# Design review: a nanobody against a histidine triad domain protein

The target is a histidine triad domain protein from the Terrabacteria group.

Target sequence: MDDCIFCKLAQGAIPTDMVYQNEQAAAFKDAHPLAPVHVLVVPKTHHENILDGVDGQLLAGMLDCVEHVVDTCGVRESGFRIVANTGDDAGQTVHHLHWHILGGHRLSDTLA

Starting nanobody, numbered sequentially along its chain: EVQLVESGGGVVQPGGSLRLSCAASGFTYSGNLMYWYRQAAGIERELIAAIISPDKTYYVDSVKGRFTISRDNSENTMYLQMNSLRAEDTGLYYCARISPSYYGLYDNWEIIWGQGTLVTVSS

The two are predicted to dock like this:
């Protein structure tokens, strides 16, 4: 997508605070963090959500990002939450698949 | 609404200096992603500098060592100090921010542009 901001961020066309990347995906810090660790894991190819053409290779790339992020940010032992928002009821406004990694302090129990 | 207004452009000789300002107004809870772009005649707008975190900046090679991006947190203003200016630096300079404007639960990432300020480097 030529106008997709997450495509541009994941591909490096717009600089951001990059934590890690591989062939399939990039991990960069959220612009408005909700927790001391708030990192987005974003495919470099455009997928609207987790049900849009996501295959095992992409999932493996995204999981690789998660592992490096939790180690680099120091939340492997203390714990973290992964969130993927899909659709209006989940509050998705950027229609490019991304996983939130949240941690670094005790997270709220209010999921819904 | 968030608005960005650039200022400080003008005409300068090669080797000279200019300081550009970008003032933000409106309701904003912007992150630390702030950018300067430039556009020469007949060319697409190109990124030149960014603030990507409170202590991290980014510059393209053509401006490294000559331009310095900075921010005044108390005034919500971004600056671009341009030294050792060259003829190829001539163009329209835009500031930009990537910011969710209000709601922390929503993934609302957009780029917001200013109107641009003209820099002309000529002998």
């Amino acid at each position: 997508m030529d106008d997709c901001i997450f495509c541009k961020l994941a591909q490096g066309a717009i600089p951001t605070d990059m934590v890690y990347q591989n062939e399939q995906a990039a991990a960069f810090k959220d612009a408005h963090p909700l927790a001391p660790v708030h990192v987005l894991v974003v495919p470099k190819t455009h997928h609207e959500n987790i049900l849009d053409g996501v295959d095992g290779q992409l999932l493996a790339g995204m999981l690789d990002c998660v592992e490096h992020v939790v180690d680099t940010c120091g939340v492997r032992e203390s714990g973290f939450r992964i969130v993927a928002n899909t659709g209006d009821d989940a509050g998705q406004t950027v229609h490019h698949l991304h996983w939130h990694i949240l941690g670094g302090h005790r997270l709220s129990d209010t999921l819904a | 609404e968030v608005q960005l207004v650039e200022s400080g452009g003008g005409v300068v000789q090669p080797g000279g200096s200019l300081r550009l300002s970008c003032a933000a107004s409106g309701f904003t809870y912007s992150g630390n992603l702030m950018y300067w772009y430039r556009q020469a005649a007949g060319i697409e707008r190109e990124l030149i500098a960014a603030i990507i975190s409170p202590d991290k900046t980014y510059y393209v090679d053509s401006v490294k060592g000559r331009f310095t991006i900075s921010r005044d947190n108390s005034e919500n203003t971004m600056y671009l100090q341009m030294n050792s200016l060259r003829a190829e630096d001539t163009g329209l300079y835009y500031c930009a921010r990537i910011s969710p404007s209000y709601y922390g639960l929503y993934d609302n990432w957009e780029i917001i542009w200013g109107q641009g300020t003209l820099v002309t480097v000529s002998s």

All structures and effects on binding described here come from computation, not experiment.

## Trial 1: Y29→S and G104→R

In the binder, Y29 of CDR1 rests against target H32, while G104 of CDR3 only grazes target L34. The pair of mutations is predicted to leave binding about the same, so the starting design remains the running best.

S29 hydrogen-bonds to target H32, and R104 finds no lasting partner. The hydrogen bond may compensate for the lost ring, or that packing may simply matter little.

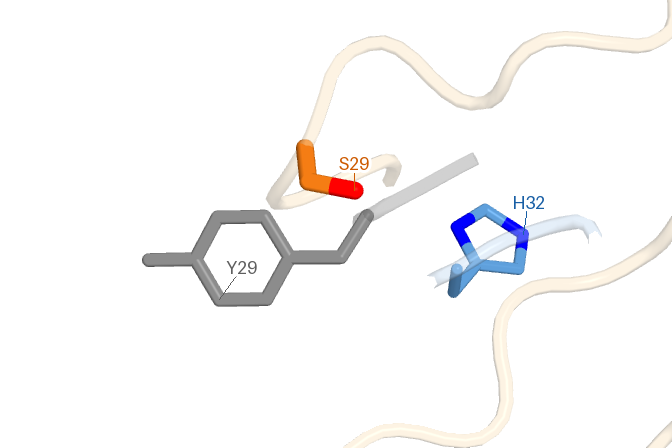
Y29→S beside target H32, with the old side chain in gray, the new one in orange and the target residue in blue. The close-ups each come from a single predicted structure, whose polar contacts are dashed; the discussion ignores those that don't recur across predictions.

## Trial 2: L33→I and K56→D

Binder L33, in CDR1, packs against target T16 and A31, and K56, in CDR2, forms a salt bridge with target D17. The predicted effect is negative, and neither mutation is kept.

I33 retains target T16 but loses A31, and D56 makes no stable contact. Binder I52 now reaches target D17, while binder Y29 and W109 lose target H32 and A31, respectively. Replacing a salt bridge with like charges is a plausible cost, though the altered branching at position 33 could also contribute.

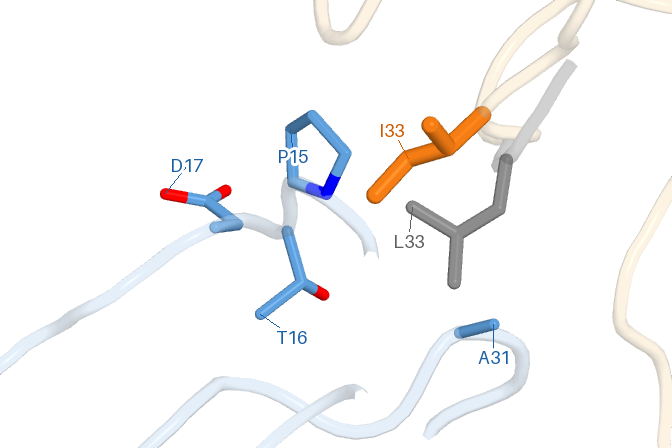
L33→I with target P15, T16, D17 and A31.

## Trial 3: S30→Y and K56→Y

Tyrosines replace binder S30, a CDR1 residue with no consistent target contact, and K56, the partner of target D17. By the score, this variant is inferior to the running best.

Y30 also stays unengaged, and Y56 merely brushes target T16. Binder I52 gains target D17, and binder Y29 loses target H32. Both variants that remove the lysine fare worse, which suggests that its charge is useful, although neither changes it alone.

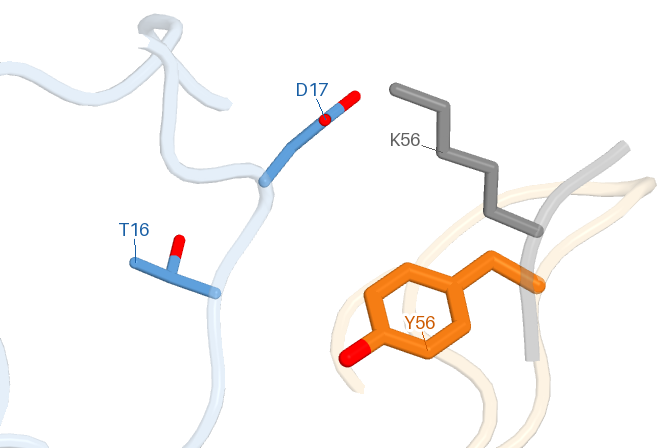
K56→Y near target T16 and D17.

## Trial 4: N108→S

The backbone of binder N108, in CDR3, hydrogen-bonds to target T93. With serine here, the predicted effect is neutral, and the running best stands.

S108 has no persistent contact, and binder Y29 comes away from target H32. Neither lost interaction appears essential.

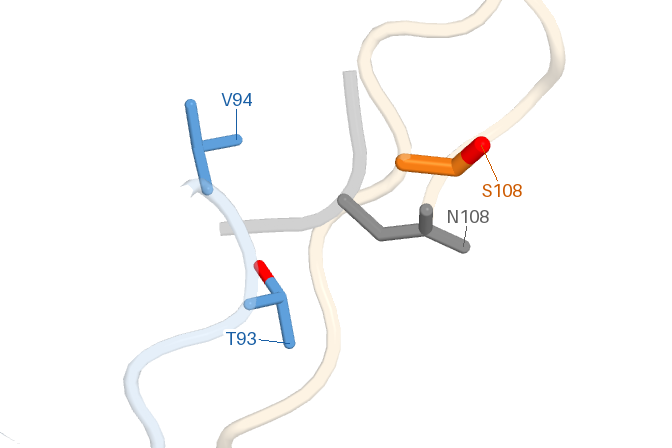
N108→S with target T93 and V94.

## Trial 5: P100→N

Binder P100, in CDR3, makes only glancing contact with target H32. The asparagine variant is about level with the running best by the score and is not carried forward.

N100 both packs against target H32 and hydrogen-bonds to it. The cost of taking an amide out of water, or of giving up proline's rigidity, may offset these contacts.

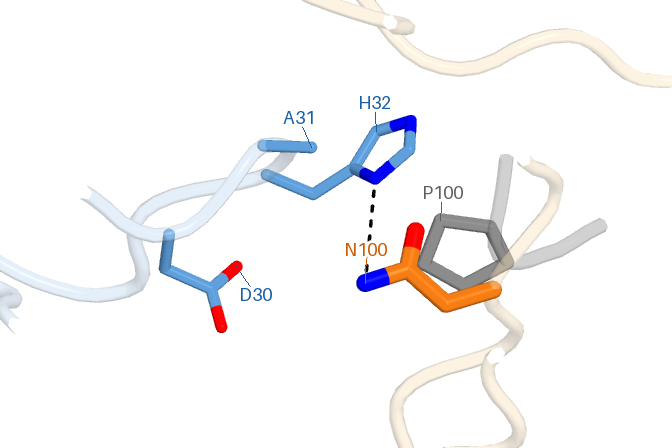
P100→N alongside target D30, A31 and H32.

## Trial 6: S53→Y

In CDR2, binder S53 lies just within reach of target D17. The mutation is predicted to diminish binding and is dropped.

Y53 touches target D17 just as lightly. Elsewhere, binder N32 gains packing and a hydrogen bond to the backbone of target A31, and binder I52 meets target D17. These added contacts do not explain the loss; perhaps the large ring is awkward for this loop.

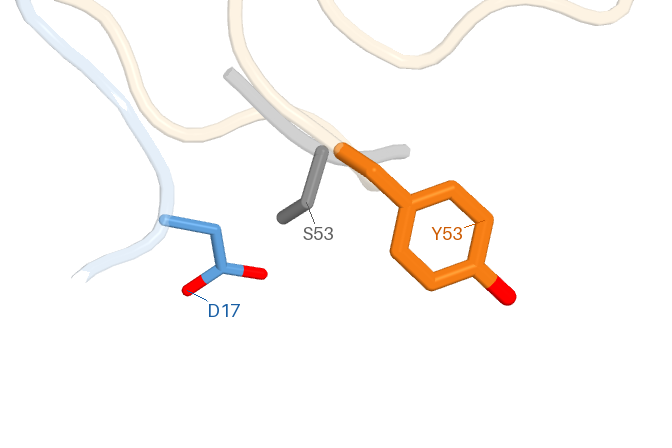
S53→Y next to target D17.

## Trial 7: Y106→N

Binder Y106, in CDR3, lies against G91 in a target loop. Asparagine is predicted to boost binding, and this variant becomes the running best.

N106 still packs against target G91 and adds hydrogen bonds to target N85 and the backbone of A90 and G91. Binder Y29 loses its contact with target H32. A loop of small residues leaves its backbone accessible, so a compact amide that can donate and accept hydrogen bonds probably suits it better than an aromatic ring.

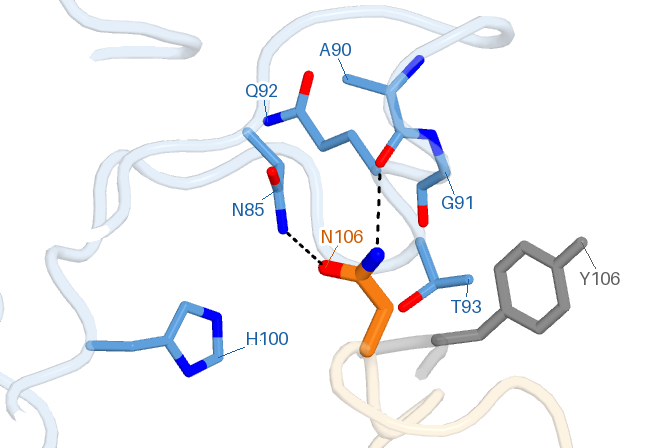
Y106→N among target N85, A90, G91, Q92, T93 and H100.

## Trial 8: Y35→F and I52→R

Binder Y35, in CDR1, contacts target I14 and hydrogen-bonds to the backbone of P15. Binder I52, in CDR2, sits against target P15 and T16. The predicted effect is strongly negative, leaving the Y106→N design as the running best.

The variant cannot be placed reliably on the target, so its contacts are unknown. Phenylalanine lacks the hydrogen-bonding hydroxyl, and arginine puts a long, charged chain where a nonpolar one packs. Either could be responsible.

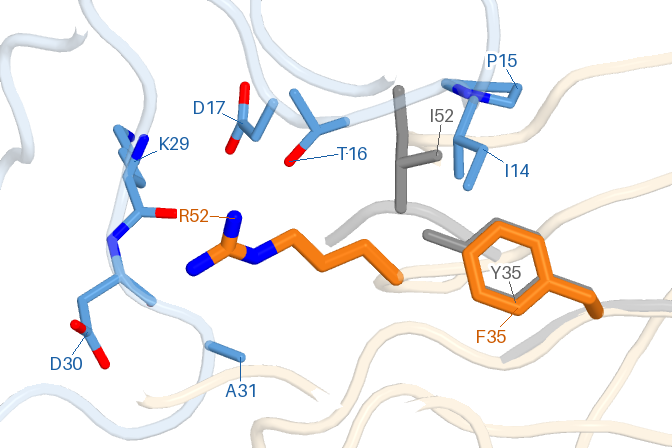
I52→R and Y35→F laid onto the earlier design's pose, with target I14, P15, T16, D17, K29, D30 and A31.

## Trial 9: N32→K and Y35→V

Both mutations fall in the binder's CDR1, where N32 skims target A31 and Y35 engages target I14 and the P15 backbone. The result is far inferior by the score and is discarded.

No trustworthy binding arrangement emerges. Valine has neither tyrosine's reach nor its hydroxyl, and another large loss involving Y35 suggests that this residue matters. The new lysine may share the blame.

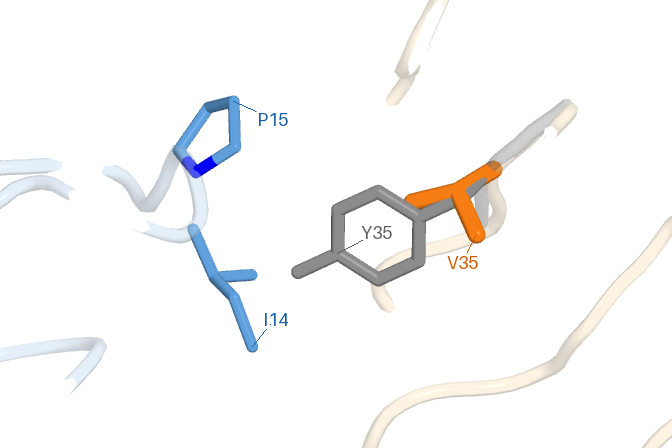
Y35→V laid onto the earlier design's pose, beside target I14 and P15.

## Trial 10: D107→P

In the running best, binder D107 of CDR3 makes a backbone hydrogen bond to target T93 and sits near target D30, another negative charge. Proline is predicted to diminish binding sharply, so aspartate stays.

P107 keeps the bond to target T93 and removes the like-charge pairing, so the contacts do not account for the drop. Proline restricts the backbone and lacks an amide hydrogen, which may strain the loop carrying binder N106 and W109.

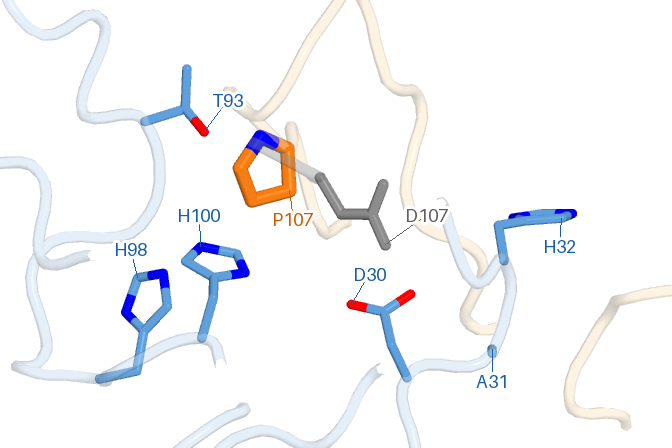
D107→P with target D30, A31, H32, T93, H98 and H100.

## Trial 11: N32→W and I52→A

This trial enlarges binder N32, which lightly touches target A31, and shortens binder I52, which covers target P15 and T16. The predicted effect is negative and large, and both mutations are set aside.

The complex is too uncertain for contacts to be read. Alanine may leave a gap over target P15, tryptophan may crowd the region near target A31, or both may happen.

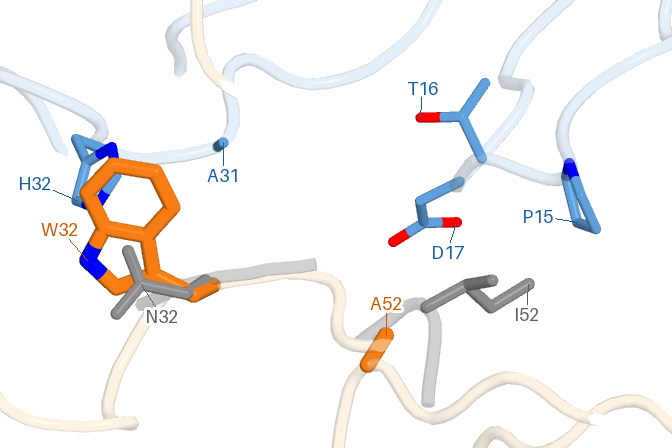
I52→A and N32→W laid onto the earlier design's pose, with target P15, T16, D17, A31 and H32.

## Trial 12: I52→L

Binder I52, packed against target P15 and T16, changes to its isomer leucine. Predicted binding is essentially unchanged, and the running best keeps isoleucine.

L52 covers the same residues, and binder N32 gains a backbone-to-backbone hydrogen bond with target A31. The site seems to accept different branching when size and nonpolar character are preserved.

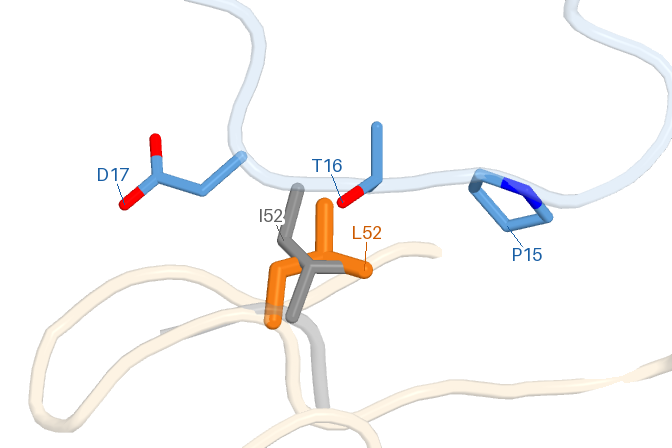
I52→L against target P15, T16 and D17.

## Trial 13: L33→I and L105→S

Binder L33 contacts target T16 and A31, while L105, in CDR3, nestles among target L34, V83, H100 and L102. Together the mutations are predicted to diminish binding, and they are not retained.

The binder shifts on the target. I33 keeps only target T16, and S105 just grazes target T93. Binder N106 stops packing against target G91, binder D107 moves away from target D30, and binder I52 gains target D17. Serine probably cannot fill leucine's largely hydrophobic site, but L33→I also appears in an earlier loss and may contribute.

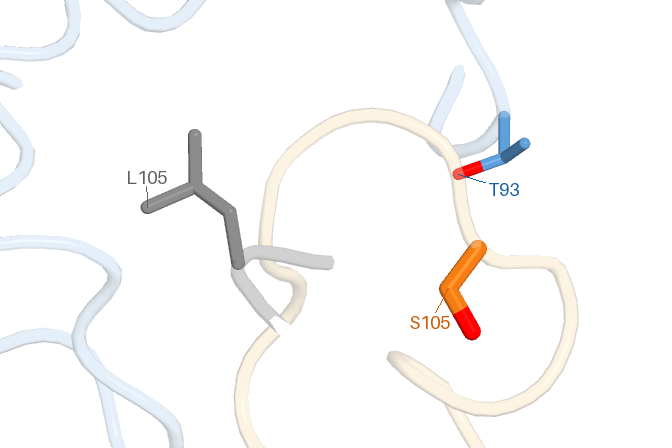
L105→S near target T93, with the old binder laid onto the new pose.

## Trial 14: G31→S

Binder G31, in CDR1, has marginal contact with target A31 and H32. Adding a serine side chain has a neutral predicted effect, and the running best is unchanged.

S31 packs against target H32. As with P100→N, closer contact with this histidine seems to offer little.

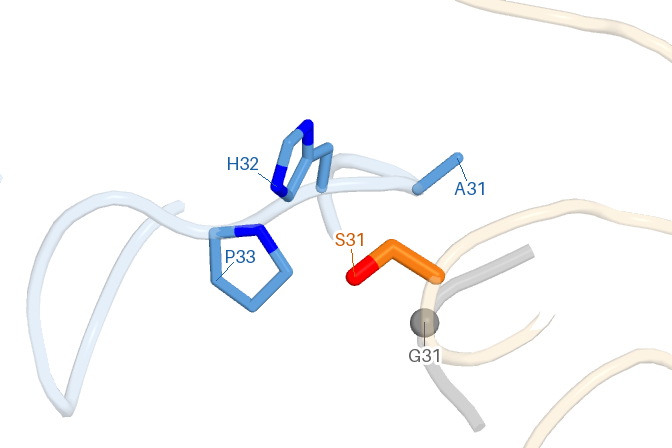
G31→S beside target A31, H32 and P33.

## Trial 15: W109→I

Binder W109, in CDR3, occupies a pocket formed by target F6, L9, F28, D30, A31, L40 and V94. By the score, isoleucine is far inferior, and tryptophan stays.

I109 reaches only target I5, F6 and V94. Binder L105 gains a backbone hydrogen bond to target N85, and binder D107 packs against and hydrogen-bonds to target H98, without making up the difference. Hydrophobicity alone appears insufficient: the pocket probably needs the broad, flat indole to span it.

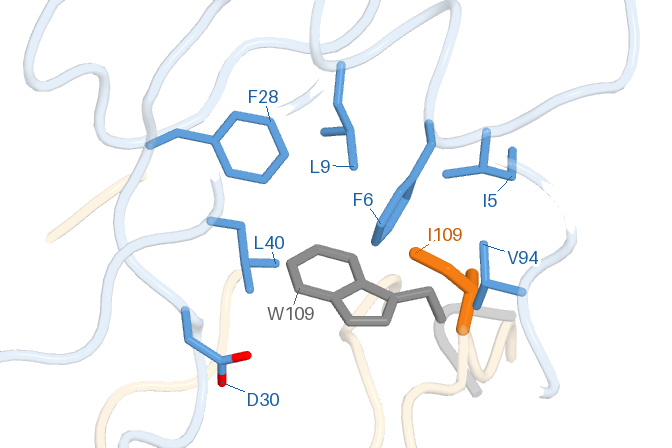
W109→I among target I5, F6, L9, F28, D30, L40 and V94.

## Trial 16: N106→Y and D107→L

Binder N106 hydrogen-bonds to target N85 and the backbone of A90 and G91. Its neighbor D107 lies near target D30 and bonds through its backbone to target T93. The predicted effect of the pair is negative, so the running best holds.

Y106 packs against target A90 and G91 without the hydrogen bonds. L107 keeps the backbone bond, and binder L105 loses target H100. Undoing Y106→N could explain the decline by itself, leaving the effect of leucine unresolved.

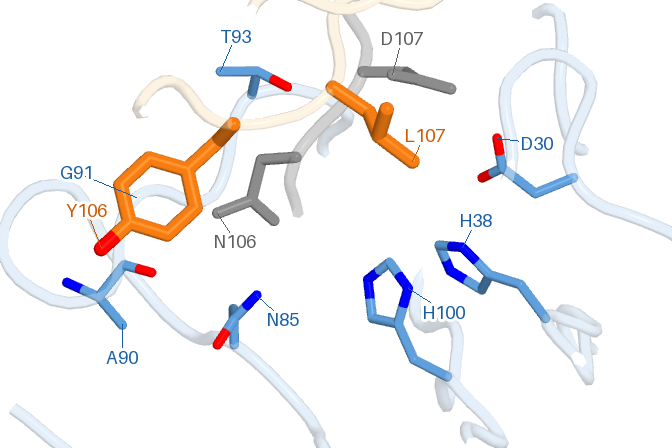
N106→Y and D107→L with target D30, H38, N85, A90, G91, T93 and H100.

## Trial 17: P100→H

Histidine replaces binder P100, which sits at the edge of target H32. The variant is on a par with the running best by the score and is not adopted.

The new histidine packs against target H32 and hydrogen-bonds to it, as asparagine does at this position. Different side chains giving the same contacts and outcome suggest that there is little net gain available here.

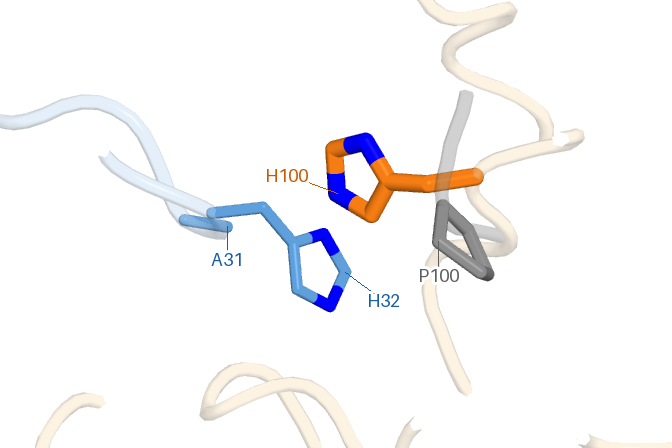
Binder P100→H near target A31 and H32.

## Trial 18: N32→F and W109→Y

Binder N32 brushes target A31, and binder W109 fills the pocket that includes target F6, F28 and L40. This combination is predicted to diminish binding and is left behind.

F32 remains only lightly in touch with target A31. Y109 packs against target F6, L9, D30 and A31 and hydrogen-bonds to D30 and the A31 backbone, but loses F28, L40 and V94. The polar contacts may not repay the lost hydrophobic packing, though N32→F is not tested separately. The loss is milder than with W109→I, consistent with a preference for an aromatic ring.

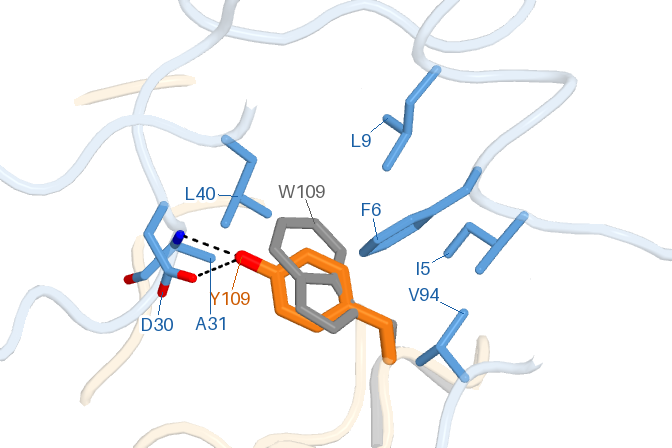
W109→Y among target I5, F6, L9, D30, A31, L40 and V94.

## Trial 19: I52→L and I111→L

Binder I52 rests on target P15 and T16, and I111, in CDR3, packs against I5 in a target helix. The double mutant is superior by the score and becomes the running best.

L52 keeps the same partners, while L111 only skims target I5 and I14. Binder N32 gains a backbone-to-backbone hydrogen bond with target A31, binder S53 hydrogen-bonds to target D17, and binder I98 packs against target A31. Because I52→L alone is neutral and already gives the N32 bond, the gain likely depends on I111→L, alone or in combination. Looser contact there may let other residues settle closer to the target.

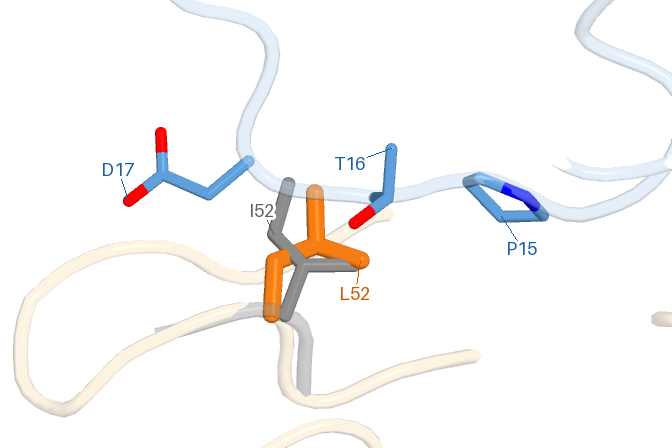
I52→L with target P15, T16 and D17.

## The final design: I52→L, Y106→N and I111→L

The best design overall carries these three mutations. It is far superior to the starting nanobody by the score, and its interface is predicted with moderate confidence.

Final sequence: EVQLVESGGGVVQPGGSLRLSCAASGFTYSGNLMYWYRQAAGIERELIAAILSPDKTYYVDSVKGRFTISRDNSENTMYLQMNSLRAEDTGLYYCARISPSYYGLNDNWELIWGQGTLVTVSS

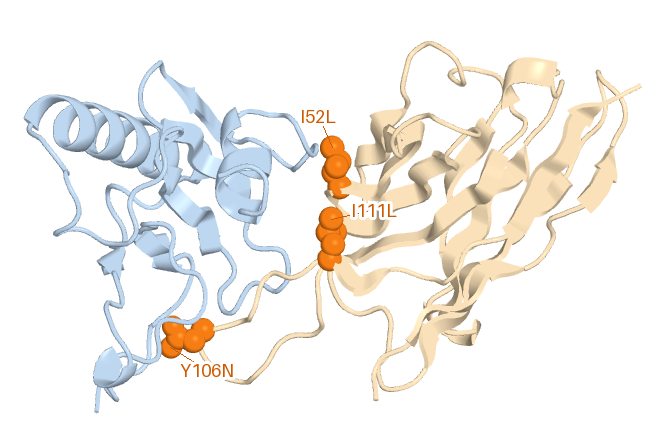
The whole final complex, with the target in pale blue, the binder in pale orange and the side chains of I52→L, Y106→N and I111→L as orange spheres.

## What this target wants from a binder

In the binder's CDR3, the predictions favor tryptophan at 109 for the pocket around target F6, F28 and L40, and a small amide at 106 for target N85 and the G91 backbone. Leucine at 105 probably suits the site around target L34, V83 and L102. Leucine at 111 is favored when paired with leucine at 52.

Along the target loop from I14 to D17, the predictions favor binder leucine at 33, tyrosine at 35 for packing and a hydrogen bond, isoleucine or leucine at 52, and a positive charge at 56. Most of this evidence comes from paired mutations, so the individual assignments are less certain.

Extra contacts with target H32 bring no predicted benefit. The predictions argue against a smaller side chain at binder position 109, proline at 107 and tyrosine at 53, and more tentatively against bulky residues at 32.